# Mutating a minibinder against a bacterial sulfurtransferase

Target sequence: MQTNPFAIRTEYVDVDGKPVATDQEGYIQDMSQWSEGFARAQAAKEGLELTSEHWDVIHYIRAHYEKHSVQAQVRDMIKHFAKTWGPEHGNNRHLHDIFPKGGPQKQGNRLAGVRRTKGEH

Starting binder sequence: SNPPSARDIFIINEQLRLERRWHRLLAAGPSSPAEARELRRVKEAYLEYMDLYLEYLARRAAQ

In silico complex, binder last:
């Protein structure tokens, strides 16, 4: 156990009675521990009720990361969801409206169990 | 490819600055009506500059 006062603090989200570790911002520590239960528990912690559009974005982020080993960008999400939801919902403002705590990238990555990549563009 | 114009650089820097301020205000949480108004103002400004940034990225991709 590390007792260094500069160590990053670990927080926990209860997923069906099992603790899953996150950092203090809510990003999962071990991506292999992600489940839909984690997404629900983390969303509840952030005060967000998950709808079908939220799940679409969460699954998109996970599939993108699984295929490319990098996080999806907001412009990629807009392009995709303009086609699947139509442009009235698949746009920058709607994505930020449904993910109010940091937008589809930051809040979406937390819920999708994808760690924030270093060096934003 | 062409280097970004001064206007492009301003847009890039503003959307980053506004994003950071928006997230700081979110983390702090508004505790007054004035703070809630500022949070909404900053979010709207961020989204305006994000739209301009997305237009910039589209122009770069077309070059």
């Amino acid at each position: 156990m590390q007792t260094n006062p500069f160590a990053i603090r670990t927080e926990y989200v209860d997923v069906d009675g099992k603790p899953v570790a996150t950092d203090q911002e809510g990003y999962i520590q071990d991506m292999s521990q992600w489940s839909e239960g984690f997404a629900r528990a983390q969303a509840a912690k952030e005060g967000l009720e998950l709808t079908s559009e939220h799940w679409d974005v969460i699954h998109y982020i996970r599939a993108h990361y699984e295929k490319h080993s990098v996080q999806a960008q907001v412009r990629d999400m807009i392009k995709h969801f303009a086609k699947t939801w139509g442009p009235e919902h698949g746009n920058n403002r709607h994505l930020h409206d449904i993910f109010p705590k940091g937008g589809p990238q930051k809040q979406g990555n937390r819920l999708a169990g994808v760690r924030r990549t270093k060096g934003e563009h | 490819s062409n280097p970004p114009s001064a206007r492009d650089i301003f847009i890039i820097n503003e959307q980053l600055r506004l994003e950071r301020r928006w997230h700081r205000l979110l983390a702090a949480g508004p505790s007054s009506p004035a703070e809630a108004r500022e949070l909404r103002r900053v979010k709207e400004a961020y989204l305006e500059y994000m739209d301009l940034y997305l237009e910039y990225l589209a122009r770069r991709a077309a070059q």

All structures and binding effects described here are computed predictions, and none should be taken as an experimental result.

## Candidate 1: Y46F

Does the Y46F variant represent an improvement in binding over the starting design?

Prediction: Yes, an improvement.

Tyr46, in the binder's second helix, rests against the target's His96, and Phe46 does the same. The mutation removes only the hydroxyl, so the ring seems to be what matters, and a less polar ring may be easier to bury. Y46F is kept, and this design becomes the baseline, the best so far, on which the next candidate is built and against which it is judged.

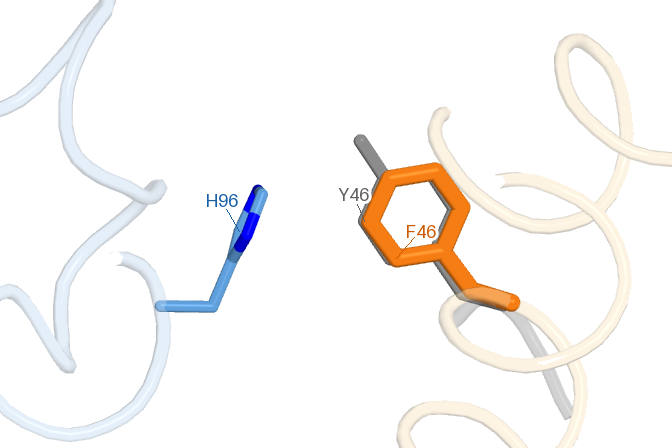
Y46F beside the target's His96, with the old side chain in gray, the new one in orange and target residues in blue. Throughout, dashed lines are the polar contacts of just the one model drawn; a bond that most other predictions lack is treated as absent in the text.

## Candidate 2: L54Q

Weaker or stronger: the binder with L54Q?

Prediction: Much weaker.

The binder's Leu54, further along the second helix, lies against the target's Arg75 and Asn92. With glutamine there, the binder has no reliable modelled position. Even polar residues offer carbon surfaces for a leucine to cover, and a polar amide probably does that job poorly. Leu54 stays.

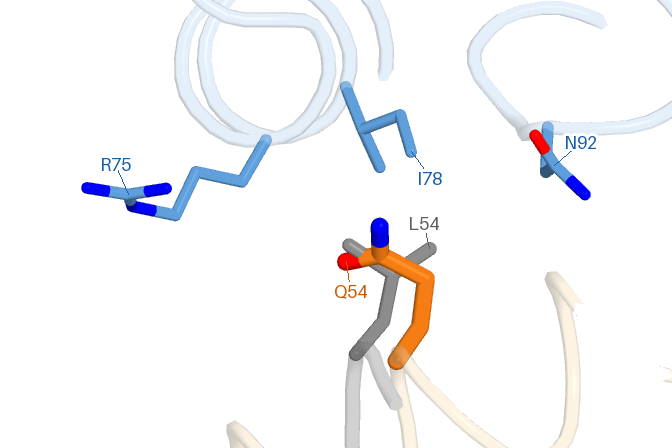
L54Q with the target's Arg75, Ile78 and Asn92.

## Candidate 3: L47W and D51S

Does combining L47W with D51S improve binding, or is it a liability?

Prediction: It's a serious liability.

In the baseline's second helix, Leu47 touches the target's His96 and Asp51 hydrogen bonds to the target's Asn92. The mutant cannot be placed with confidence. Tryptophan may be too bulky, or serine too short to reach Asn92, but this pair cannot separate the two effects. Neither mutation is kept.

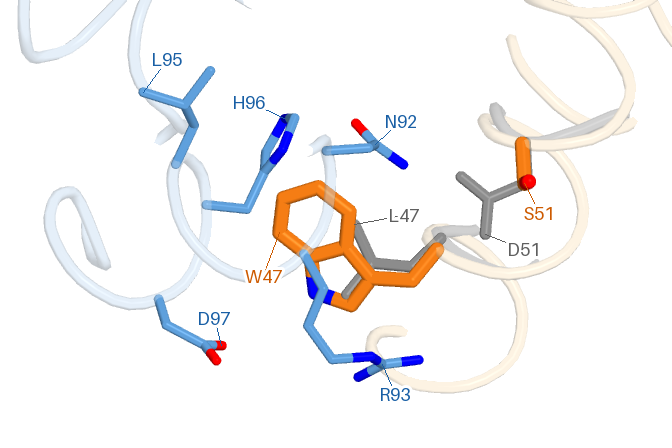
L47W and D51S, overlaid on the baseline pose, with the target's Asn92, Arg93, Leu95, His96 and Asp97.

## Candidate 4: A36E and L54Q

Hypothetically, would A36E together with L54Q make this binder worse or better at binding the target?

Prediction: Far worse.

Position 36, in the binder's second helix, has no lasting target contact as alanine or glutamate. Gln54 touches the target's Ile78 but gives up leucine's contacts with Arg75 and Asn92. Since L54Q alone already fares badly, it is the likely cause, and A36E does not rescue it. The baseline stands.

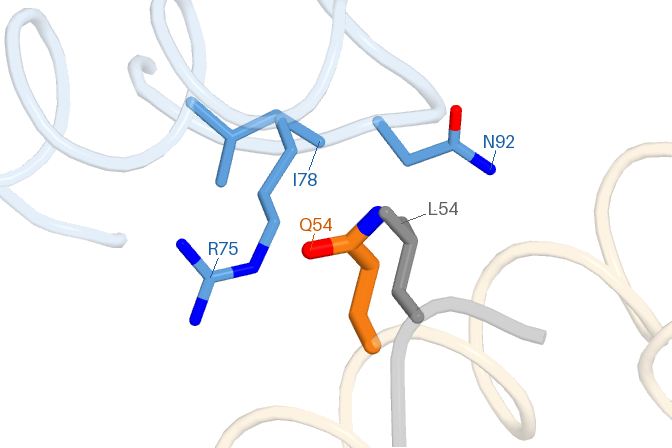
L54Q in this double mutant, with the target's Arg75, Ile78 and Asn92.

## Candidate 5: Q15R and L26I

How would Q15R and L26I change the binder's engagement with the target?

Prediction: They strengthen engagement.

Both lie in the binder's first helix. Neither Gln15 nor Arg15 makes steady contact with the target, while Ile26 takes over Leu26's place against the target's Lys101. Isoleucine may fit the lysine's hydrocarbon stem better, or arginine may help through charge or helix stability. The contacts do not explain the gain or assign it to either mutation. Both enter the baseline.

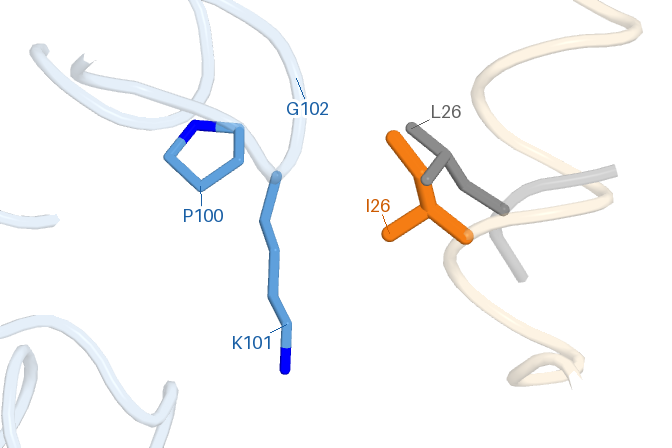
L26I near the target's Pro100, Lys101 and Gly102.

## Candidate 6: H23R and D51S

Is the variant with H23R and D51S an improvement in binding?

Prediction: No, a large regression.

His23, in the binder's first helix, touches and hydrogen bonds to the target's Lys106, while Asp51 bonds to the target's Asn92. The mutant yields no trustworthy arrangement of the two chains. Arginine would bring a positive charge close to a lysine, and serine may lose the bond to Asn92. Either could be responsible, and both are discarded.

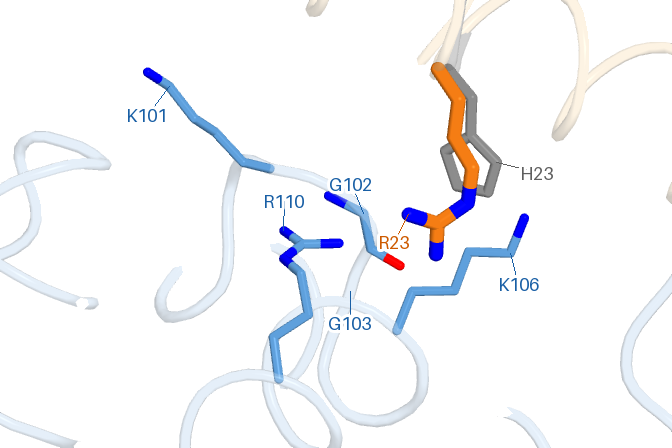
H23R, overlaid on the baseline pose, with the target's Lys101, Gly102, Gly103, Lys106 and Arg110.

## Candidate 7: K43T

Is the binder weaker or stronger with K43T?

Prediction: Much weaker.

Lys43, in the binder's second helix, forms a salt bridge with the target's Asp97. Threonine has neither the charge nor the reach to replace it, and the modelled docking becomes uncertain. The salt bridge appears to be an anchor, although threonine's low preference for helices could also contribute. Lys43 is retained.

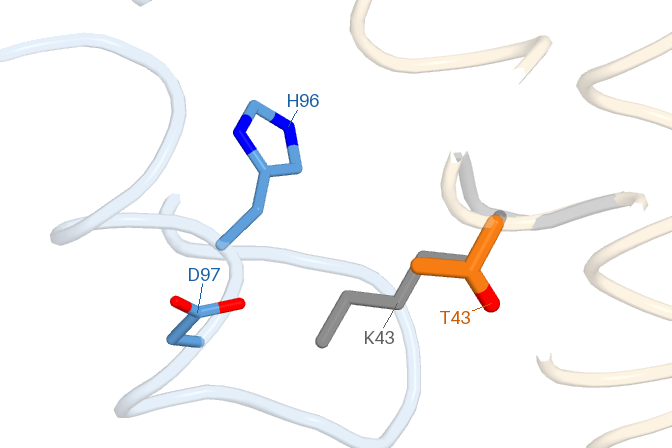
K43T, overlaid on the baseline pose, with the target's His96 and Asp97.

## Candidate 8: M50L and L54M

Do M50L and L54M improve binding, or are they a liability?

Prediction: They're a liability.

These mutations swap residues one turn apart in the binder's second helix. Leu50 keeps methionine's contact with the target's Asn92 but loses Val74. Met54 adds the target's Val74 and Ile78 to Arg75 and Asn92. Elsewhere, the binder's Leu47 picks up Asn92, while its Phe46 loses the target's His96.

A wider reach at one position does not guarantee a better fit overall. The swap may shift the helix, though neither mutation can be singled out. The baseline is unchanged.

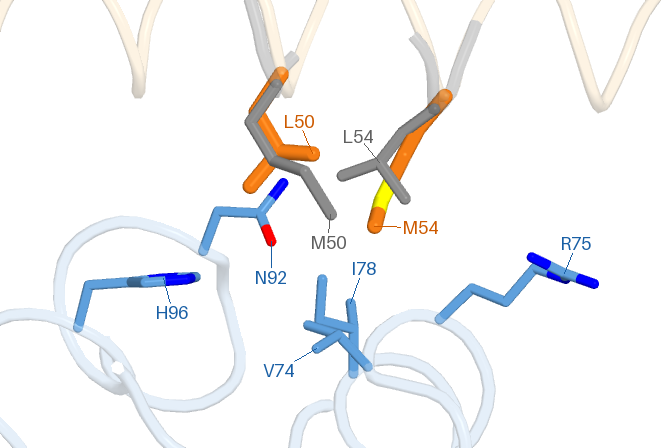
L54M and M50L with the target's Val74, Arg75, Ile78, Asn92 and His96.

## Candidate 9: L47W

Would L47W on its own make the binder worse or better at binding?

Prediction: Far worse.

The binder's Leu47 nestles against the target's Arg93 and His96. With tryptophan, no dependable binding geometry emerges, plausibly because the large, rigid indole does not fit there. L47W could therefore account for the result of candidate 3, although that does not clear D51S. Leucine remains.

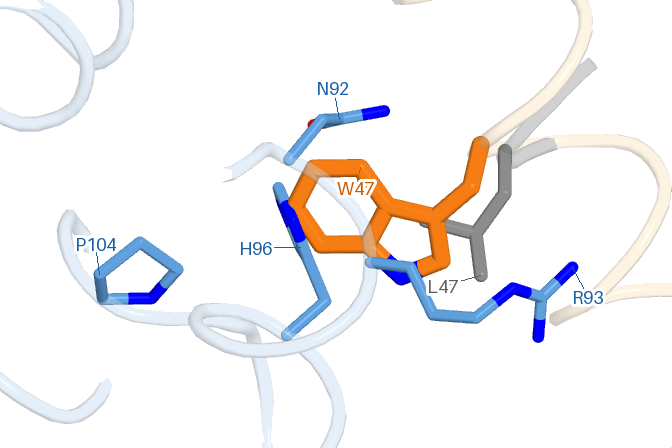
L47W, overlaid on the baseline pose, with the target's Asn92, Arg93, His96 and Pro104.

## Candidate 10: D51K and L57V

What would D51K with L57V do to engagement with the target?

Prediction: The pair greatly weakens engagement.

In the binder's second helix, Asp51 hydrogen bonds to the target's Asn92 and Leu57 leans on the target's Arg75. The mutant's placement is unreliable. Lysine reverses a charge near a surface that carries Arg75 and Arg93, while the shorter valine may fall short of Arg75. Their shares of the loss are unknown, and both are dropped.

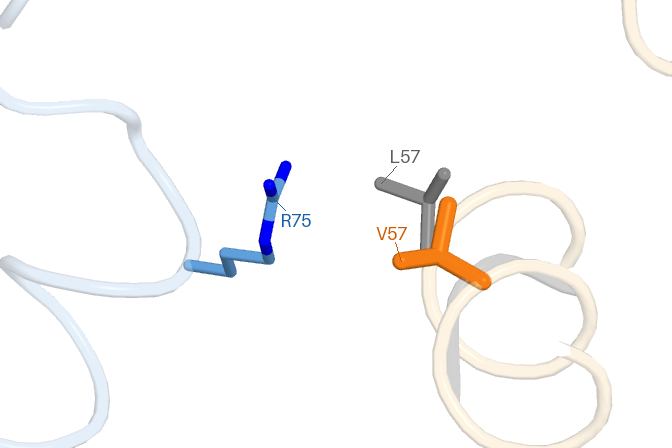
L57V, overlaid on the baseline pose, with the target's Arg75.

## Candidate 11: H23N

Does the H23N variant represent an improvement in binding?

Prediction: Yes, an improvement.

The binder's His23 both touches the target's Lys106 and hydrogen bonds to it. Asn23 keeps the contact without the bond, so that bond appears dispensable. A smaller, neutral side chain may sit more comfortably beside the lysine, though the contacts alone do not account for the gain. H23N joins the baseline.

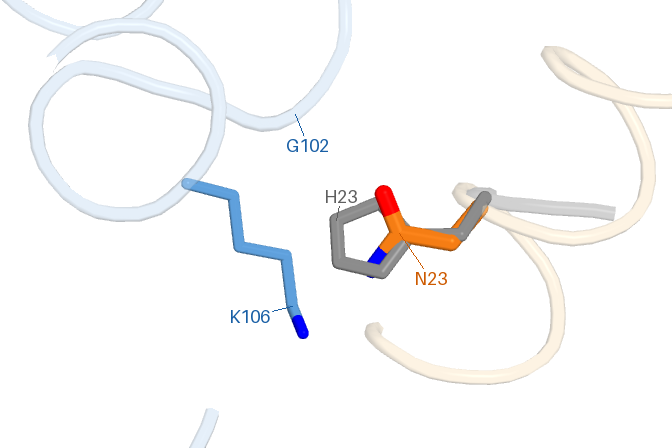
H23N with the target's Gly102 and Lys106.

## Candidate 12: E44A

Weaker or stronger: the binder carrying E44A?

Prediction: Weaker.

Glu44, in the binder's second helix, forms a salt bridge with the target's Arg93. Ala44 makes no persistent target contact. Alanine suits helices well, so the missing charge pair is the likeliest explanation. The penalty is smaller than for K43T next door, but Glu44 stays.

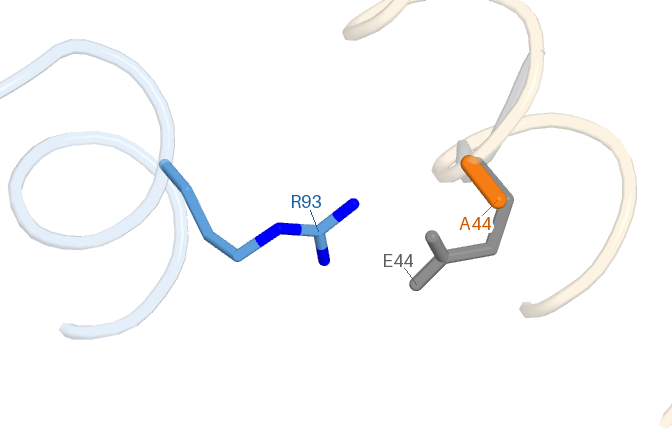
E44A with the target's Arg93.

## Candidate 13: E44L and D51L

Does pairing E44L with D51L help binding, or is it a liability?

Prediction: It's a major liability.

Leucine side chains can reproduce neither the binder's Glu44 salt bridge to the target's Arg93 nor its Asp51 hydrogen bond to Asn92. No convincing complex is obtained. The loss exceeds that of E44A, which may reflect a role for Asp51, a poor fit of leucine at position 44, or both. The acidic residues are retained.

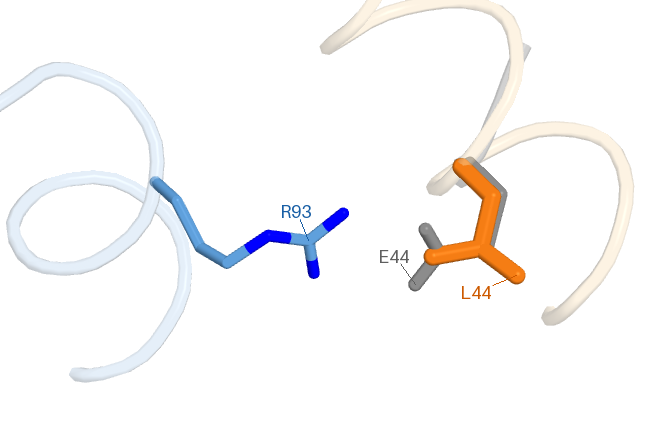
E44L, overlaid on the baseline pose, with the target's Arg93.

## Candidate 14: K43I and L47Y

Hypothetically, would K43I plus L47Y make binding worse or better?

Prediction: Far worse.

The binder's Lys43 pairs with the target's Asp97. Its Leu47 lies against the target's Arg93 and His96, with a backbone hydrogen bond to Asn92. The mutant's position on the target is uncertain. Removing the charge echoes K43T and introducing an aromatic ring echoes L47W, so either might be enough. Neither is carried forward.

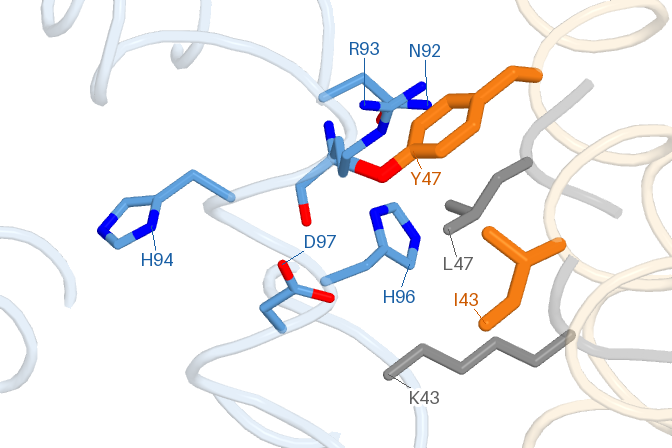
L47Y and K43I with the target's Asn92, Arg93, His94, His96 and Asp97.

## Candidate 15: E19L

How would E19L change the binder's engagement with the target?

Prediction: It greatly weakens engagement.

Glu19, in the binder's first helix, only grazes the target's Lys106, and Leu19 merely brushes the target's His121. Such faint contacts do not explain so large an effect. Charges act at a distance, so glutamate may help by attracting Lys106 without bonding to it. Glu19 is kept.

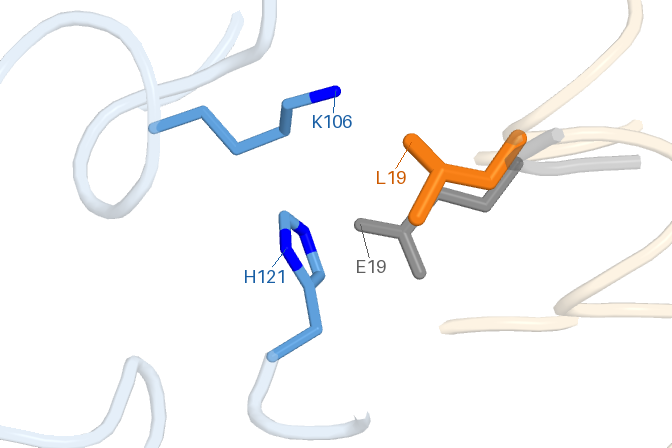
E19L with the target's Lys106 and His121.

## Candidate 16: L54Q

On the current baseline, does L54Q represent an improvement in binding?

Prediction: No, a large regression.

The binder's Leu54 now contacts the target's Ile78 as well as Arg75 and Asn92. Glutamine again leaves the binding mode unresolved. The mutations gained since candidate 2 do not compensate, which supports a need for a nonpolar side chain here. The baseline stands.

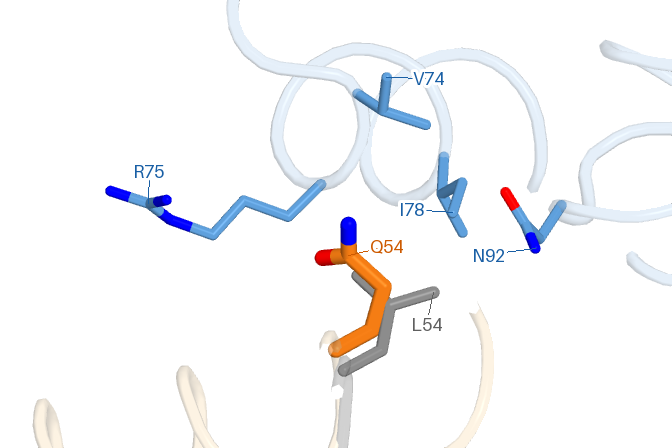
L54Q with the target's Val74, Arg75, Ile78 and Asn92.

## The resulting design

The best design overall is candidate 11, which carries Q15R, H23N, L26I and Y46F. It is predicted to bind far better than the starting design, and its interface is modelled with confidence.

Final binder sequence: SNPPSARDIFIINERLRLERRWNRLIAAGPSSPAEARELRRVKEAFLEYMDLYLEYLARRAAQ

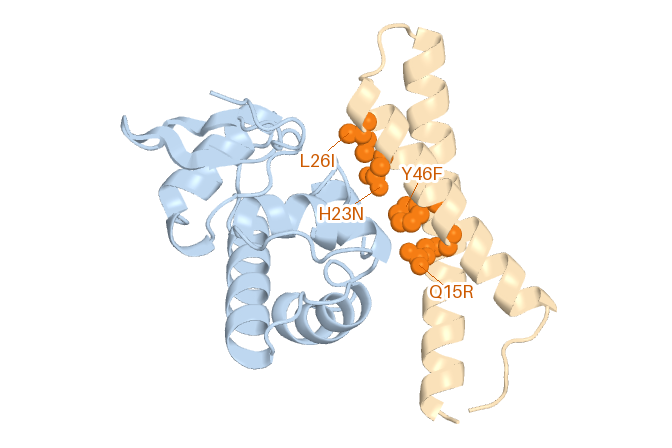
The whole final complex, with the target in pale blue, the binder in pale orange and side chains that differ from the start as orange spheres.

## What this target wants from a binder

The predictions favor a second helix that combines nonpolar packing with complementary charges. Its Phe46 meets the target's His96, Leu47 meets Arg93 and His96, Met50 meets Val74 and Asn92, Leu54 meets Arg75, Ile78 and Asn92, and Leu57 meets Arg75. Alongside these, the binder's Lys43 and Glu44 pair with the target's Asp97 and Arg93. Asp51, bonded to the target's Asn92, also looks worth keeping, although neither it nor Leu57 is mutated alone.

In the binder's first helix, the predictions favor a small, neutral Asn23 beside the target's Lys106 and an acidic Glu19 nearby. Ile26 against the target's Lys101 is favored jointly with the binder's Arg15. The binder's Trp22 contacts the target's His96 and Gly102, but its importance is untested.

The changes to avoid, according to the predictions, are removing the binder's charges at positions 19, 43 or 44, placing a large aromatic at 47, putting glutamine at 54, and swapping Met50 with Leu54. The predicted gains at the interface come with modest changes in side-chain shape or polarity that keep the same target partners.